The target was a MaoC domain protein from Alphaproteobacteria.

Target sequence: MSGMYLEDFSPDQEFITAARTVTEADIVIFTGLSGDFNPLHVDEEYAKQTQHGTRIAQGLLGASIASGLVSQLGHLRGTALGFLGMTWRYTGVIRAGDTIHVRIIVKEARASASKPDRGVLVRQLDVLNQRDEVVQTGEWSVLMLTRPKAG

Starting binder sequence: MRLADLTEAEARRRIRRLNRRLRRVIRRMKRRGEAPPRDVRRARRLARRIANVAQAAGIPFEPDPRDVYDVGGYRFEIYRNAFAKRPLRDERRR

Here is the predicted structure of the unmutated complex.
């Protein structure tokens, strides 16, 4: 079953994803995957002495988890054509044990002038922790299908 | 029982129960003609729980909303396993 088409989105629509707890194992796996061995993420004795008081997740791990939470809503199942880009800001840290979810706010849904079967969806994503604080935020742009005409 | 242990049928039953609670919150707002922040936060928490159950059970998204309510300057759209809220254009500050 396919998800939404471009026309199904309206500016200022807000959607909420499932939540997910970020674990120490997630940080370790992402360290190995990314090669980001900054002591902020891997050295608890170092991290204890920073303003964060303990190890923190890599910023890009937060974005990676956010993309999964958004994907699992299924809004773009079968209708996404490609990820075009993102802006992203870090406004707080994620520690092991934090539970995060994503608030999606539709910013723009614009059909392609030259290719009528597709267009660009721009969404603001806010990553919120268990205290409803925004810890990461930005705009993600995706190329996606418009609704096929009935045959 | 843990979410990971739910069958699809059990998950759909739980989602139906959570959706009934979500509808009650929205209908209360509708009767009052307003959407207090406390009630909107409660609706969002219920929507998050619904999303958690659907994700754990692999229940696919259904894109057509089941119910639409306009109340307190907002439009609420309830899907089988998702929830959306947006401001009504002429009553919302940007």
């Amino acid at each position: 079953m396919s998800g939404m088409y471009l026309e199904d989105f309206s500016p200022d629509q807000e959607f909420i994803t499932a939540a997910r707890t970020v674990t120490e194992a997630d940080i370790v796996i992402f360290t190995g995957l990314s090669g980001d061995f900054n002591p902020l993420h891997v050295d608890e004795e170092y991290a204890k002495q920073t303003q964060h008081g303990t190890r923190i997740a890599q910023g890009l791990l937060g974005a990676s988890i956010a993309s999964g939470l958004v994907s699992q809503l299924g809004h773009l199942r079968g209708t996404a054509l490609g990820f075009l880009g993102m802006t992203w800001r870090y406004t707080g840290v994620i520690r092991a044990g934090d539970t995060i979810h994503v608030r999606i706010i539709v910013k723009e849904a614009r059909a392609s002038a030259s290719k009528p079967d597709r267009g660009v969806l721009v969404r603001q994503l806010d990553v919120l922790n268990q205290r409803d604080e925004v810890v990461q935020t930005g705009e993600w742009s995706v190329l996606m299908l418009t609704r096929p005409k009935a045959g | 029982m843990r979410l990971a242990d739910l069958t699809e049928a059990e998950a759909r039953r739980r989602i139906r129960r959570l959706n009934r609670r979500l509808r009650r919150v929205i209908r209360r707002m509708k009767r009052r003609g307003e959407a207090p922040p406390r009630d909107v936060r409660r609706a969002r928490r219920l929507a998050r729980r619904i999303a958690n159950v659907a994700q754990a059970a692999g229940i696919p998204f259904e894109p057509d909303p089941r119910d639409v309510y306009d109340v307190g300057g907002y439009r609420f759209e309830i899907y089988r396993n998702a929830f959306a809220k947006r401001p009504l254009r002429d009553e919302r500050r940007r």

All structures and changes in binding described here were computed, and none was checked by experiment.

Trial 1 made the substitution Q55N in the binder's second helix, which was predicted to be neutral. Asparagine keeps the amide of glutamine on a shorter side chain. Neither version could be placed reliably on the target, so there were no contacts to compare, and the starting design remained the parent.

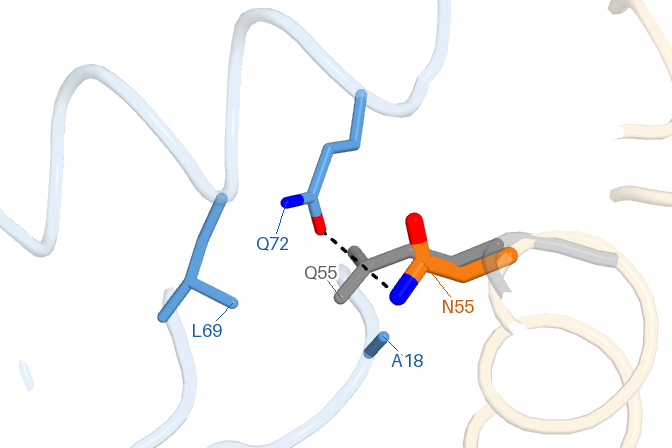
Q55N with target Ala18, Leu69 and Gln72; in the close-ups, the old side chain is gray, the new one orange and the target's residues blue. Here and below, any dashes link polar atoms that lie close in one sampled model; the text goes by what most predictions agree on, which may be fewer bonds.

Trial 2 combined R48L, N52Q and Q55S in the second helix with E62M in a loop, and the variant underperformed in silico. The set exchanged two charged side chains for hydrophobic ones and resized two polar ones. The binding mode stayed uncertain, leaving no structural explanation.

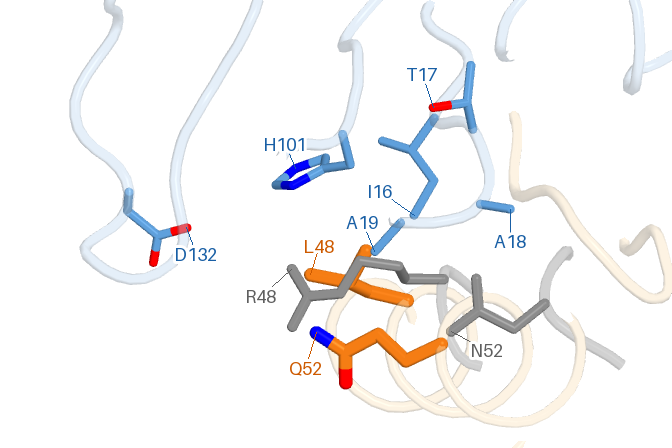
R48L and N52Q with target Ile16, Ala18, Ala19 and His101.

In trial 3, R44P, F61I, E62N and Y79A together gave weaker predicted binding. Proline could have disturbed the second helix, and the loops lost two aromatic rings, but without a dependable model of either complex these remained conjectures.

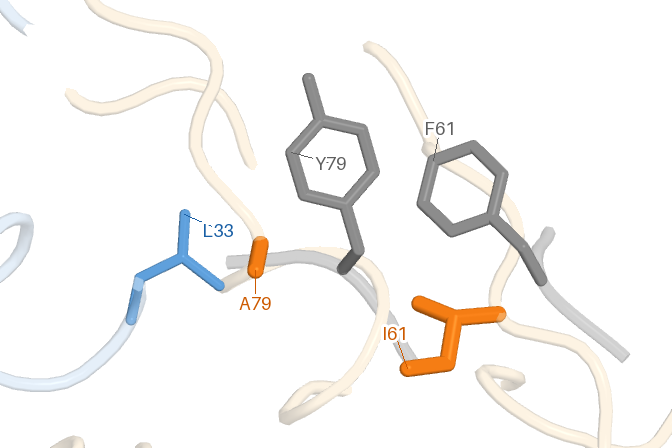
F61I and Y79A with target Leu33, the old binder laid onto the new pose.

Trial 4 tested K85E, which was predicted to be deleterious. The substitution reversed a charge on the binder's third strand. Its effect on contacts could not be read, because the binder still had no well-defined position on the target.

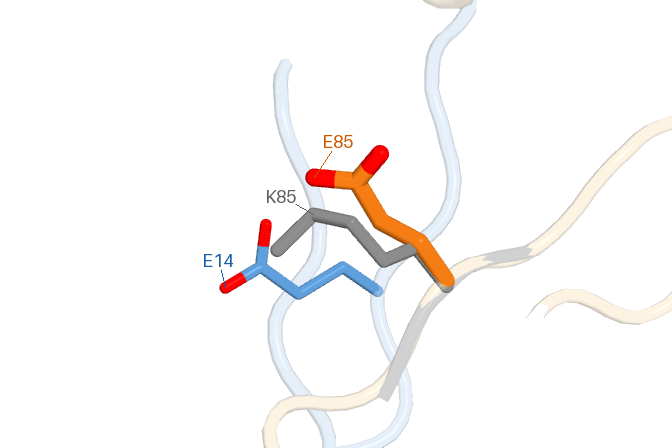
K85E with target Glu14.

A51E, in trial 5, underperformed the parent in silico. It put a longer, acidic side chain in place of a methyl group on the second helix. Again, neither model was certain enough to show why, and the starting design was retained.

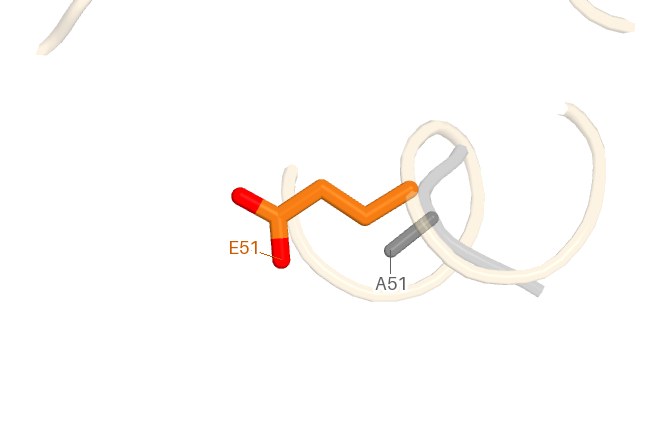
A51E, with the old binder laid onto the new pose and no target residue close enough to be drawn.

Trial 6 introduced R86L on the third strand, and predicted binding was stronger. A credible complex now emerged, with binder Leu86 resting against target Ser10 and Gln13. A compact hydrophobic side chain may have fitted these uncharged residues better than the long, charged arginine. This variant became the parent.

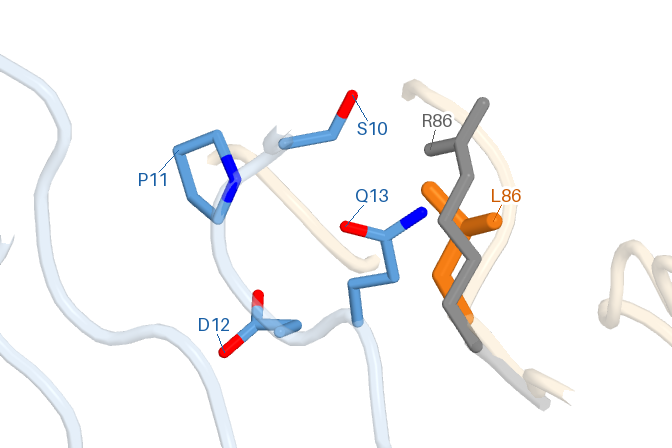
R86L with target Ser10, Pro11, Asp12 and Gln13.

Trial 7 paired R44F with F61H and outperformed the parent in silico. On the second helix, binder Arg44 had formed a salt bridge with target Glu14 and touched Ile16, but had also lain near the like charge of target Arg103. Phe44 gave up the salt bridge and lay against Glu14 and Ile16, plausibly relieving that repulsion while covering a hydrophobic side chain.

In the binder's loop, His61 kept the contacts of Phe61 with target Gly74 and His75 but lost Met4. Binder Arg48 also parted from target Ile16, and binder Pro63 from target Gly3. Position 44 seemed the likelier source of the gain, although it was not tested alone. Both substitutions were carried forward.

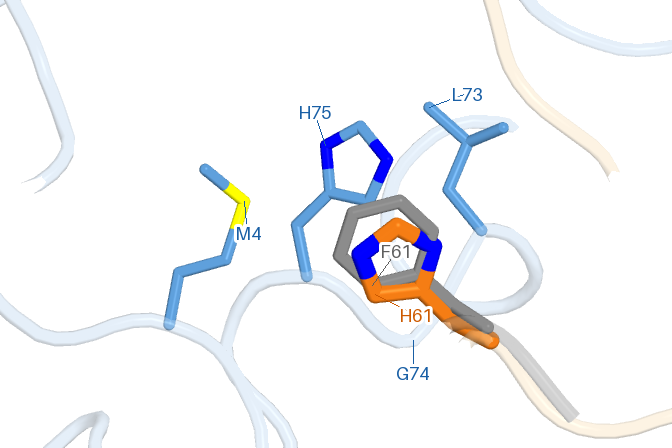
F61H with target Met4, Leu73, Gly74 and His75.

With Y79W in trial 8, predicted binding was much weaker. Binder Tyr79, in a loop, had only grazed target Met4, Gln13 and Phe15, and tryptophan made no lasting contact with the target. The bulkier ring may have been hard to accommodate, but the loss of such light contacts did not explain so large an effect.

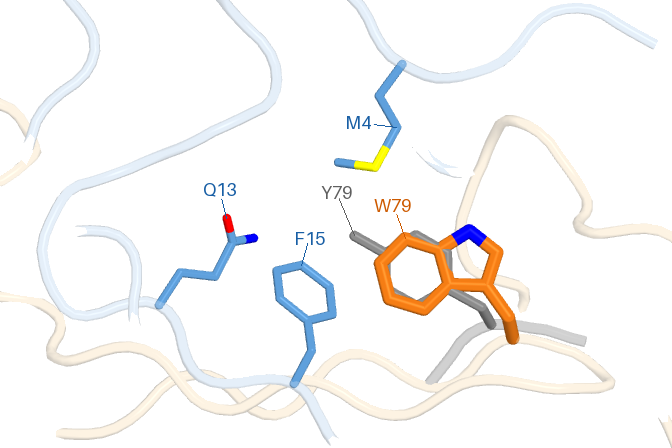
Y79W with target Met4, Gln13 and Phe15.

Trial 9 combined Y79H and K85L, a pair predicted to be strongly deleterious. In the parent, binder Lys85 lay against target Glu14 and engaged it through both a backbone-to-backbone hydrogen bond and a salt bridge. Leucine could not supply the charge, and histidine altered the ring beside target Met4, Gln13 and Phe15. The variant could no longer be positioned reliably, and either substitution may have been responsible.

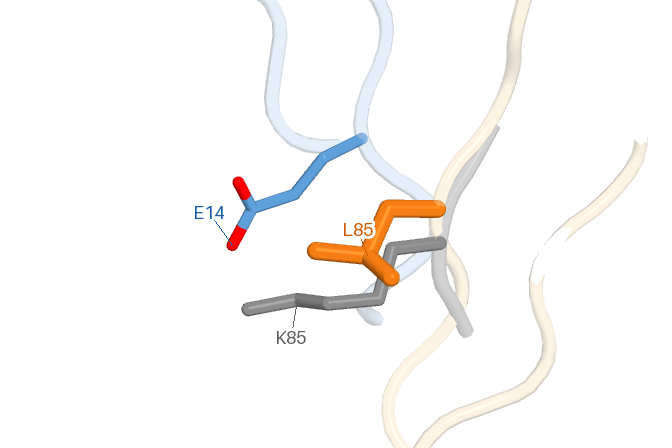
K85L with target Glu14.

Trial 10 made E10Q, N52S, H61F and A84S, and the variant outperformed the parent in silico by a wide margin. Restoring binder Phe61 recovered the contact with target Met4, kept Gly74 and His75, and added a hydrogen bond from its backbone to target Arg77. Nearby, binder Pro63 gained contacts with target Met1 and Gly3. On the third strand, Ala84 had touched target Phe15; Ser84 kept this contact and also met Gln13, hydrogen-bonding to it.

Binder Asn52 had contacted target Ala18 and hydrogen-bonded to the backbone of Ala19, whereas Ser52 only brushed them. Position 10, in the first helix, had no persistent target contact before or after. A more hydrophobic ring beside the target's methionine and a new small polar group on the strand were plausible contributors, though neither was isolated. All four substitutions passed into the new parent.

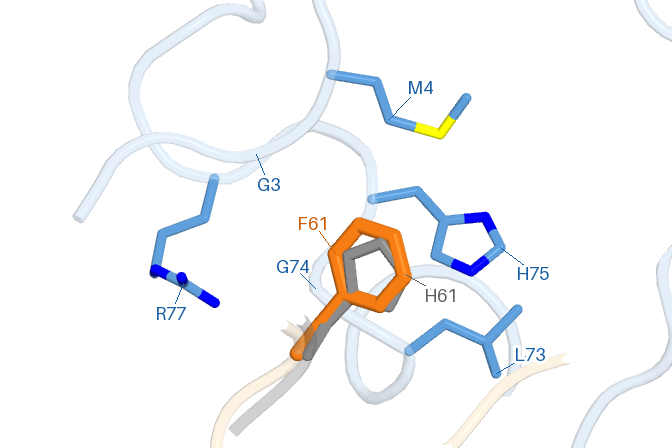
H61F with target Gly3, Met4, Gly74, His75 and Arg77.

In trial 11, R48M with P87L gave weaker predicted binding. Binder Arg48 had contacted target Ala18 and His101, with a hydrogen bond to the latter. Met48 lost that bond but extended its contacts to Ile16 and Ala19. On the third strand, Leu87 made only glancing contact with target Asp12, against which Pro87 had sat. Contact with target Met1 also shifted from binder Pro63 to Pro60. The cost may have come from removing the polar, charged group at 48 or the proline at 87.

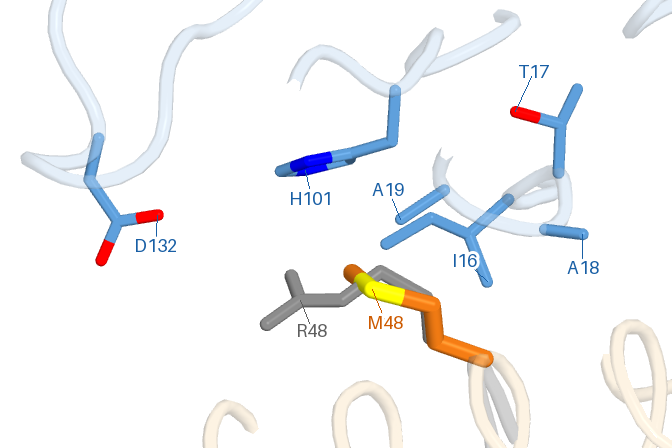
R48M with target Ile16, Ala18, Ala19 and His101.

A82L, tested in trial 12, was predicted to be strongly deleterious. Binder Ala82, in the loop before the third strand, had lightly touched target His75. With leucine there, no trustworthy complex was obtained. The larger side chain may have crowded the site or altered the loop, but the parent's faint contact offered little evidence for either.

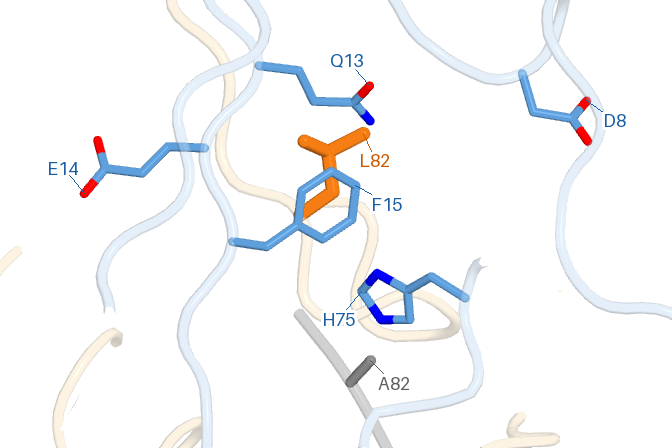
A82L with target Gln13, Phe15 and His75, the variant laid onto the earlier design's pose.

Trial 13 made R48K, which performed about as well as the parent in silico and was not carried forward. Like Met48 before it, binder Lys48 contacted target Ile16, Ala18, Ala19 and His101 without arginine's hydrogen bond to His101. That bond therefore appeared dispensable, suggesting that the predicted loss in trial 11 came from removing the positive charge or from P87L.

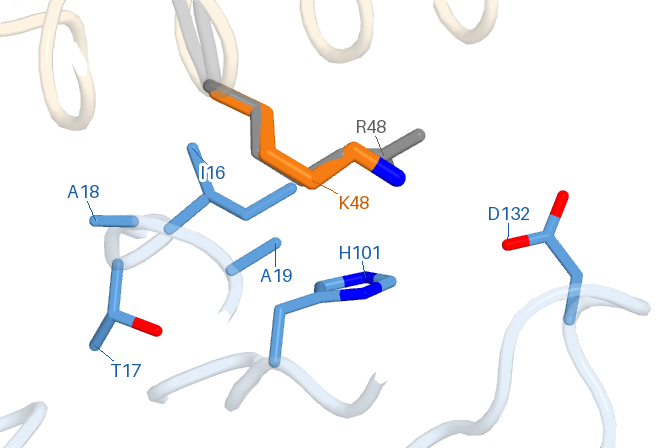
R48K with target Ile16, Ala18, Ala19 and His101.

For trial 14, which combined F44N, S52Y, F61W and F83Y, predicted binding was far weaker. Asparagine removed the binder ring that had covered target Glu14, Phe15 and Ile16. The other substitutions added bulk where the binder met the target: position 52 beside Ala18 and Ala19, position 61 against Met4, Gly74 and His75, and position 83 at the fringe of Glu14, Phe15 and Ile16. Lost hydrophobic contact and crowding were both possible, but the variant's placement was too uncertain to distinguish them.

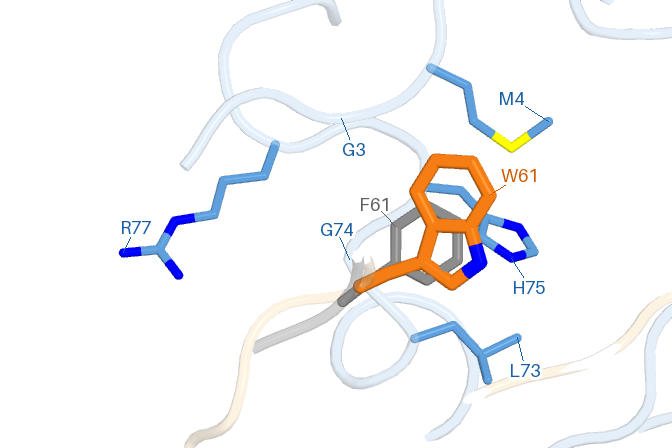
F61W with target Met4, Gly74, His75 and Arg77.

Trial 15 brought together S52E, F61Y, F83K and L86Q, and underperformed sharply in silico. It put charges at binder positions 52 and 83, which had skimmed largely nonpolar target surface around Ala18 and Ile16, respectively. It also added a hydroxyl to the ring at 61 and replaced the leucine that had contacted target Ser10 and Gln13. The added polarity may have suited these sites poorly, although no reliable complex remained to show it.

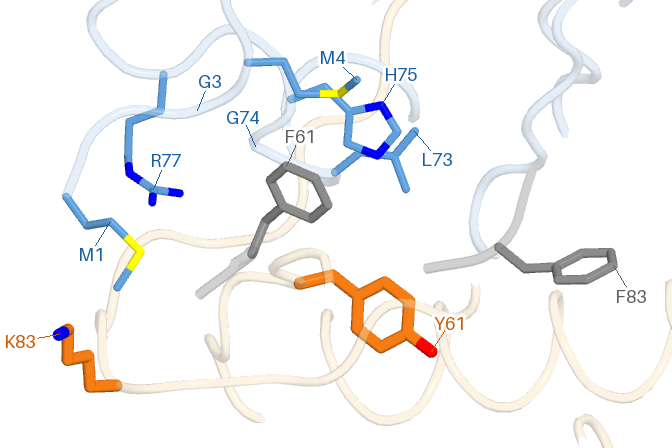
F61Y and F83K with target Met4, Gly74 and His75, the variant laid onto the earlier design's pose.

In trial 16, P60V, F61Y, K85S and L86R were together predicted to be strongly deleterious. Binder Val60 added a faint contact with target Met1 to the one proline had made with Arg77. Tyr61 still lay against target Met4, Gly74 and His75, but its backbone no longer bonded to Arg77. Ser85 kept the backbone hydrogen bond with target Glu14 and lost the salt bridge.

Binder Arg86 still touched target Gln13 and gained a hydrogen bond to the backbone of Asp8, but left Ser10. Binder Pro63 also lost contact with target Gly3, and Ser84 no longer nestled against target Gln13. Both loop and strand thus seemed to have loosened. The result agreed with the preference for Leu86 in trial 6, without isolating it.

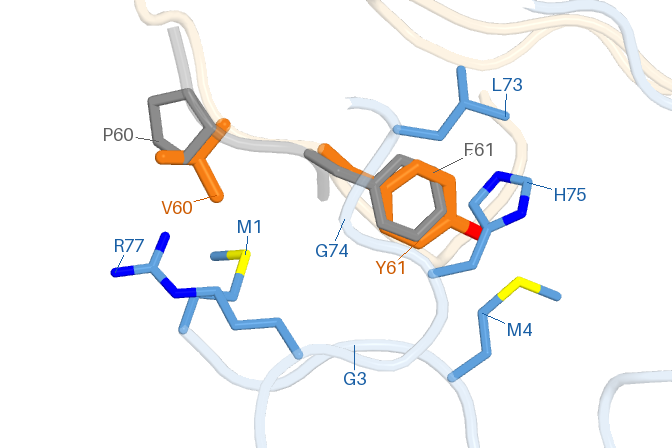
F61Y and P60V with target Met1, Met4, Gly74, His75 and Arg77.

Trial 17 made R48Y, E62D, E77L and K85F, and predicted binding fell steeply. In the parent, binder Arg48 had hydrogen-bonded to target His101, and binder Glu62 had touched target Met1. Binder Glu77, on the second strand, had hydrogen-bonded to target Gln13, and Lys85 had paired with target Glu14. Leucine and phenylalanine could not reproduce those last two side-chain interactions, which may have mattered, but the variant had no dependable binding mode to examine.

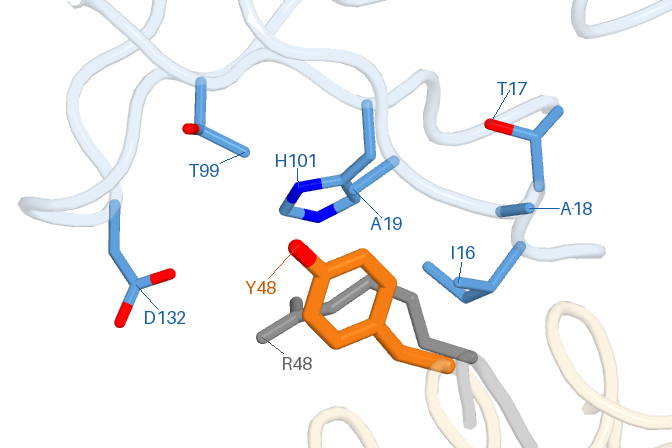
R48Y with target Ile16, Ala18, Ala19 and His101.

Trial 18 tested A51L, which underperformed the parent greatly in silico. Binder Ala51 had sat against target Ala18, and with leucine the binder could not be placed with confidence. Since glutamate had also been unfavorable here, the likeliest reading was that the helix approached the target too closely to allow a large side chain.

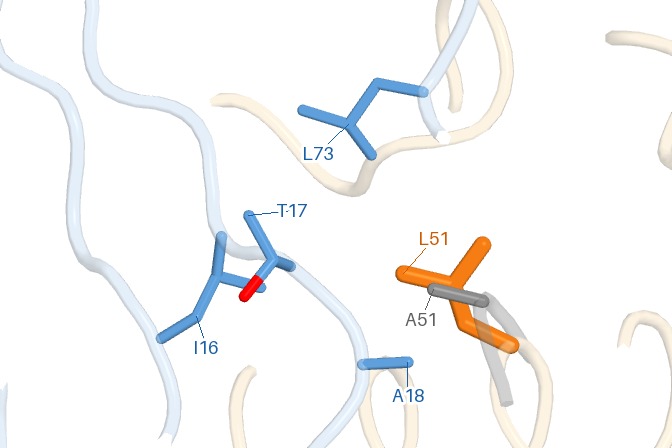
A51L with target Ile16, Thr17, Ala18 and Leu73.

The best design was that of trial 10, with a well-defined modelled interface and far stronger predicted binding than the start. It carried E10Q, R44F, N52S, A84S and R86L, with position 61 returned to its original phenylalanine.

Final binder sequence: MRLADLTEAQARRRIRRLNRRLRRVIRRMKRRGEAPPRDVRRAFRLARRIASVAQAAGIPFEPDPRDVYDVGGYRFEIYRNAFSKLPLRDERRR

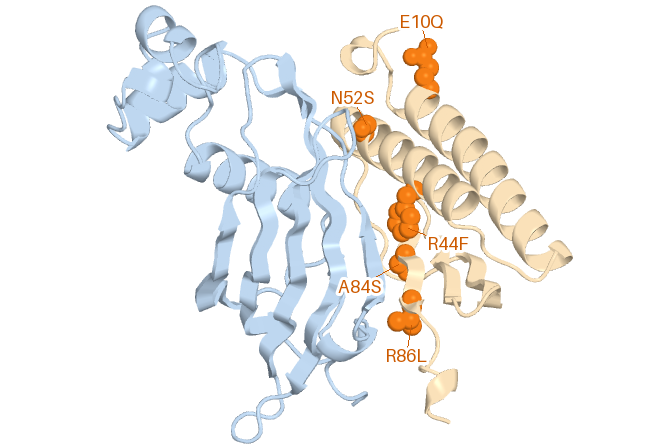
The final complex, with the target in pale blue, the binder in pale orange and the side chains that differ from the start as orange spheres.

For this target, the predictions favored a binder strand running along target Asp12 to Phe15. Binder Lys85 supplied a backbone hydrogen bond and a positive charge for target Glu14, and every variant that replaced it fared worse. Hydrophobic Leu86, against target Ser10 and Gln13, was the one gain traced to a single substitution. Binder Ser84 and Glu77 offered hydrogen bonds to target Gln13, and binder Pro87 lay against target Asp12.

On the second helix, the predictions favored an aromatic ring at 44 over target Glu14 to Ile16, arginine or lysine at 48 near target His101, and alanine at 51 facing target Ala18. Binder Gln55 hydrogen-bonded to target Gln72, though its importance was never tested in this complex. In the loop, the favored design placed Phe61 against target Met4, Gly74 and His75, with binder Glu62 and Pro63 meeting the target's N-terminus. The preferences at 44, 61 and 84 rested on grouped substitutions and were less certain. The predictions argued most directly against larger side chains at binder positions 51, 79 and 82, an acidic residue at 85 and arginine at 86.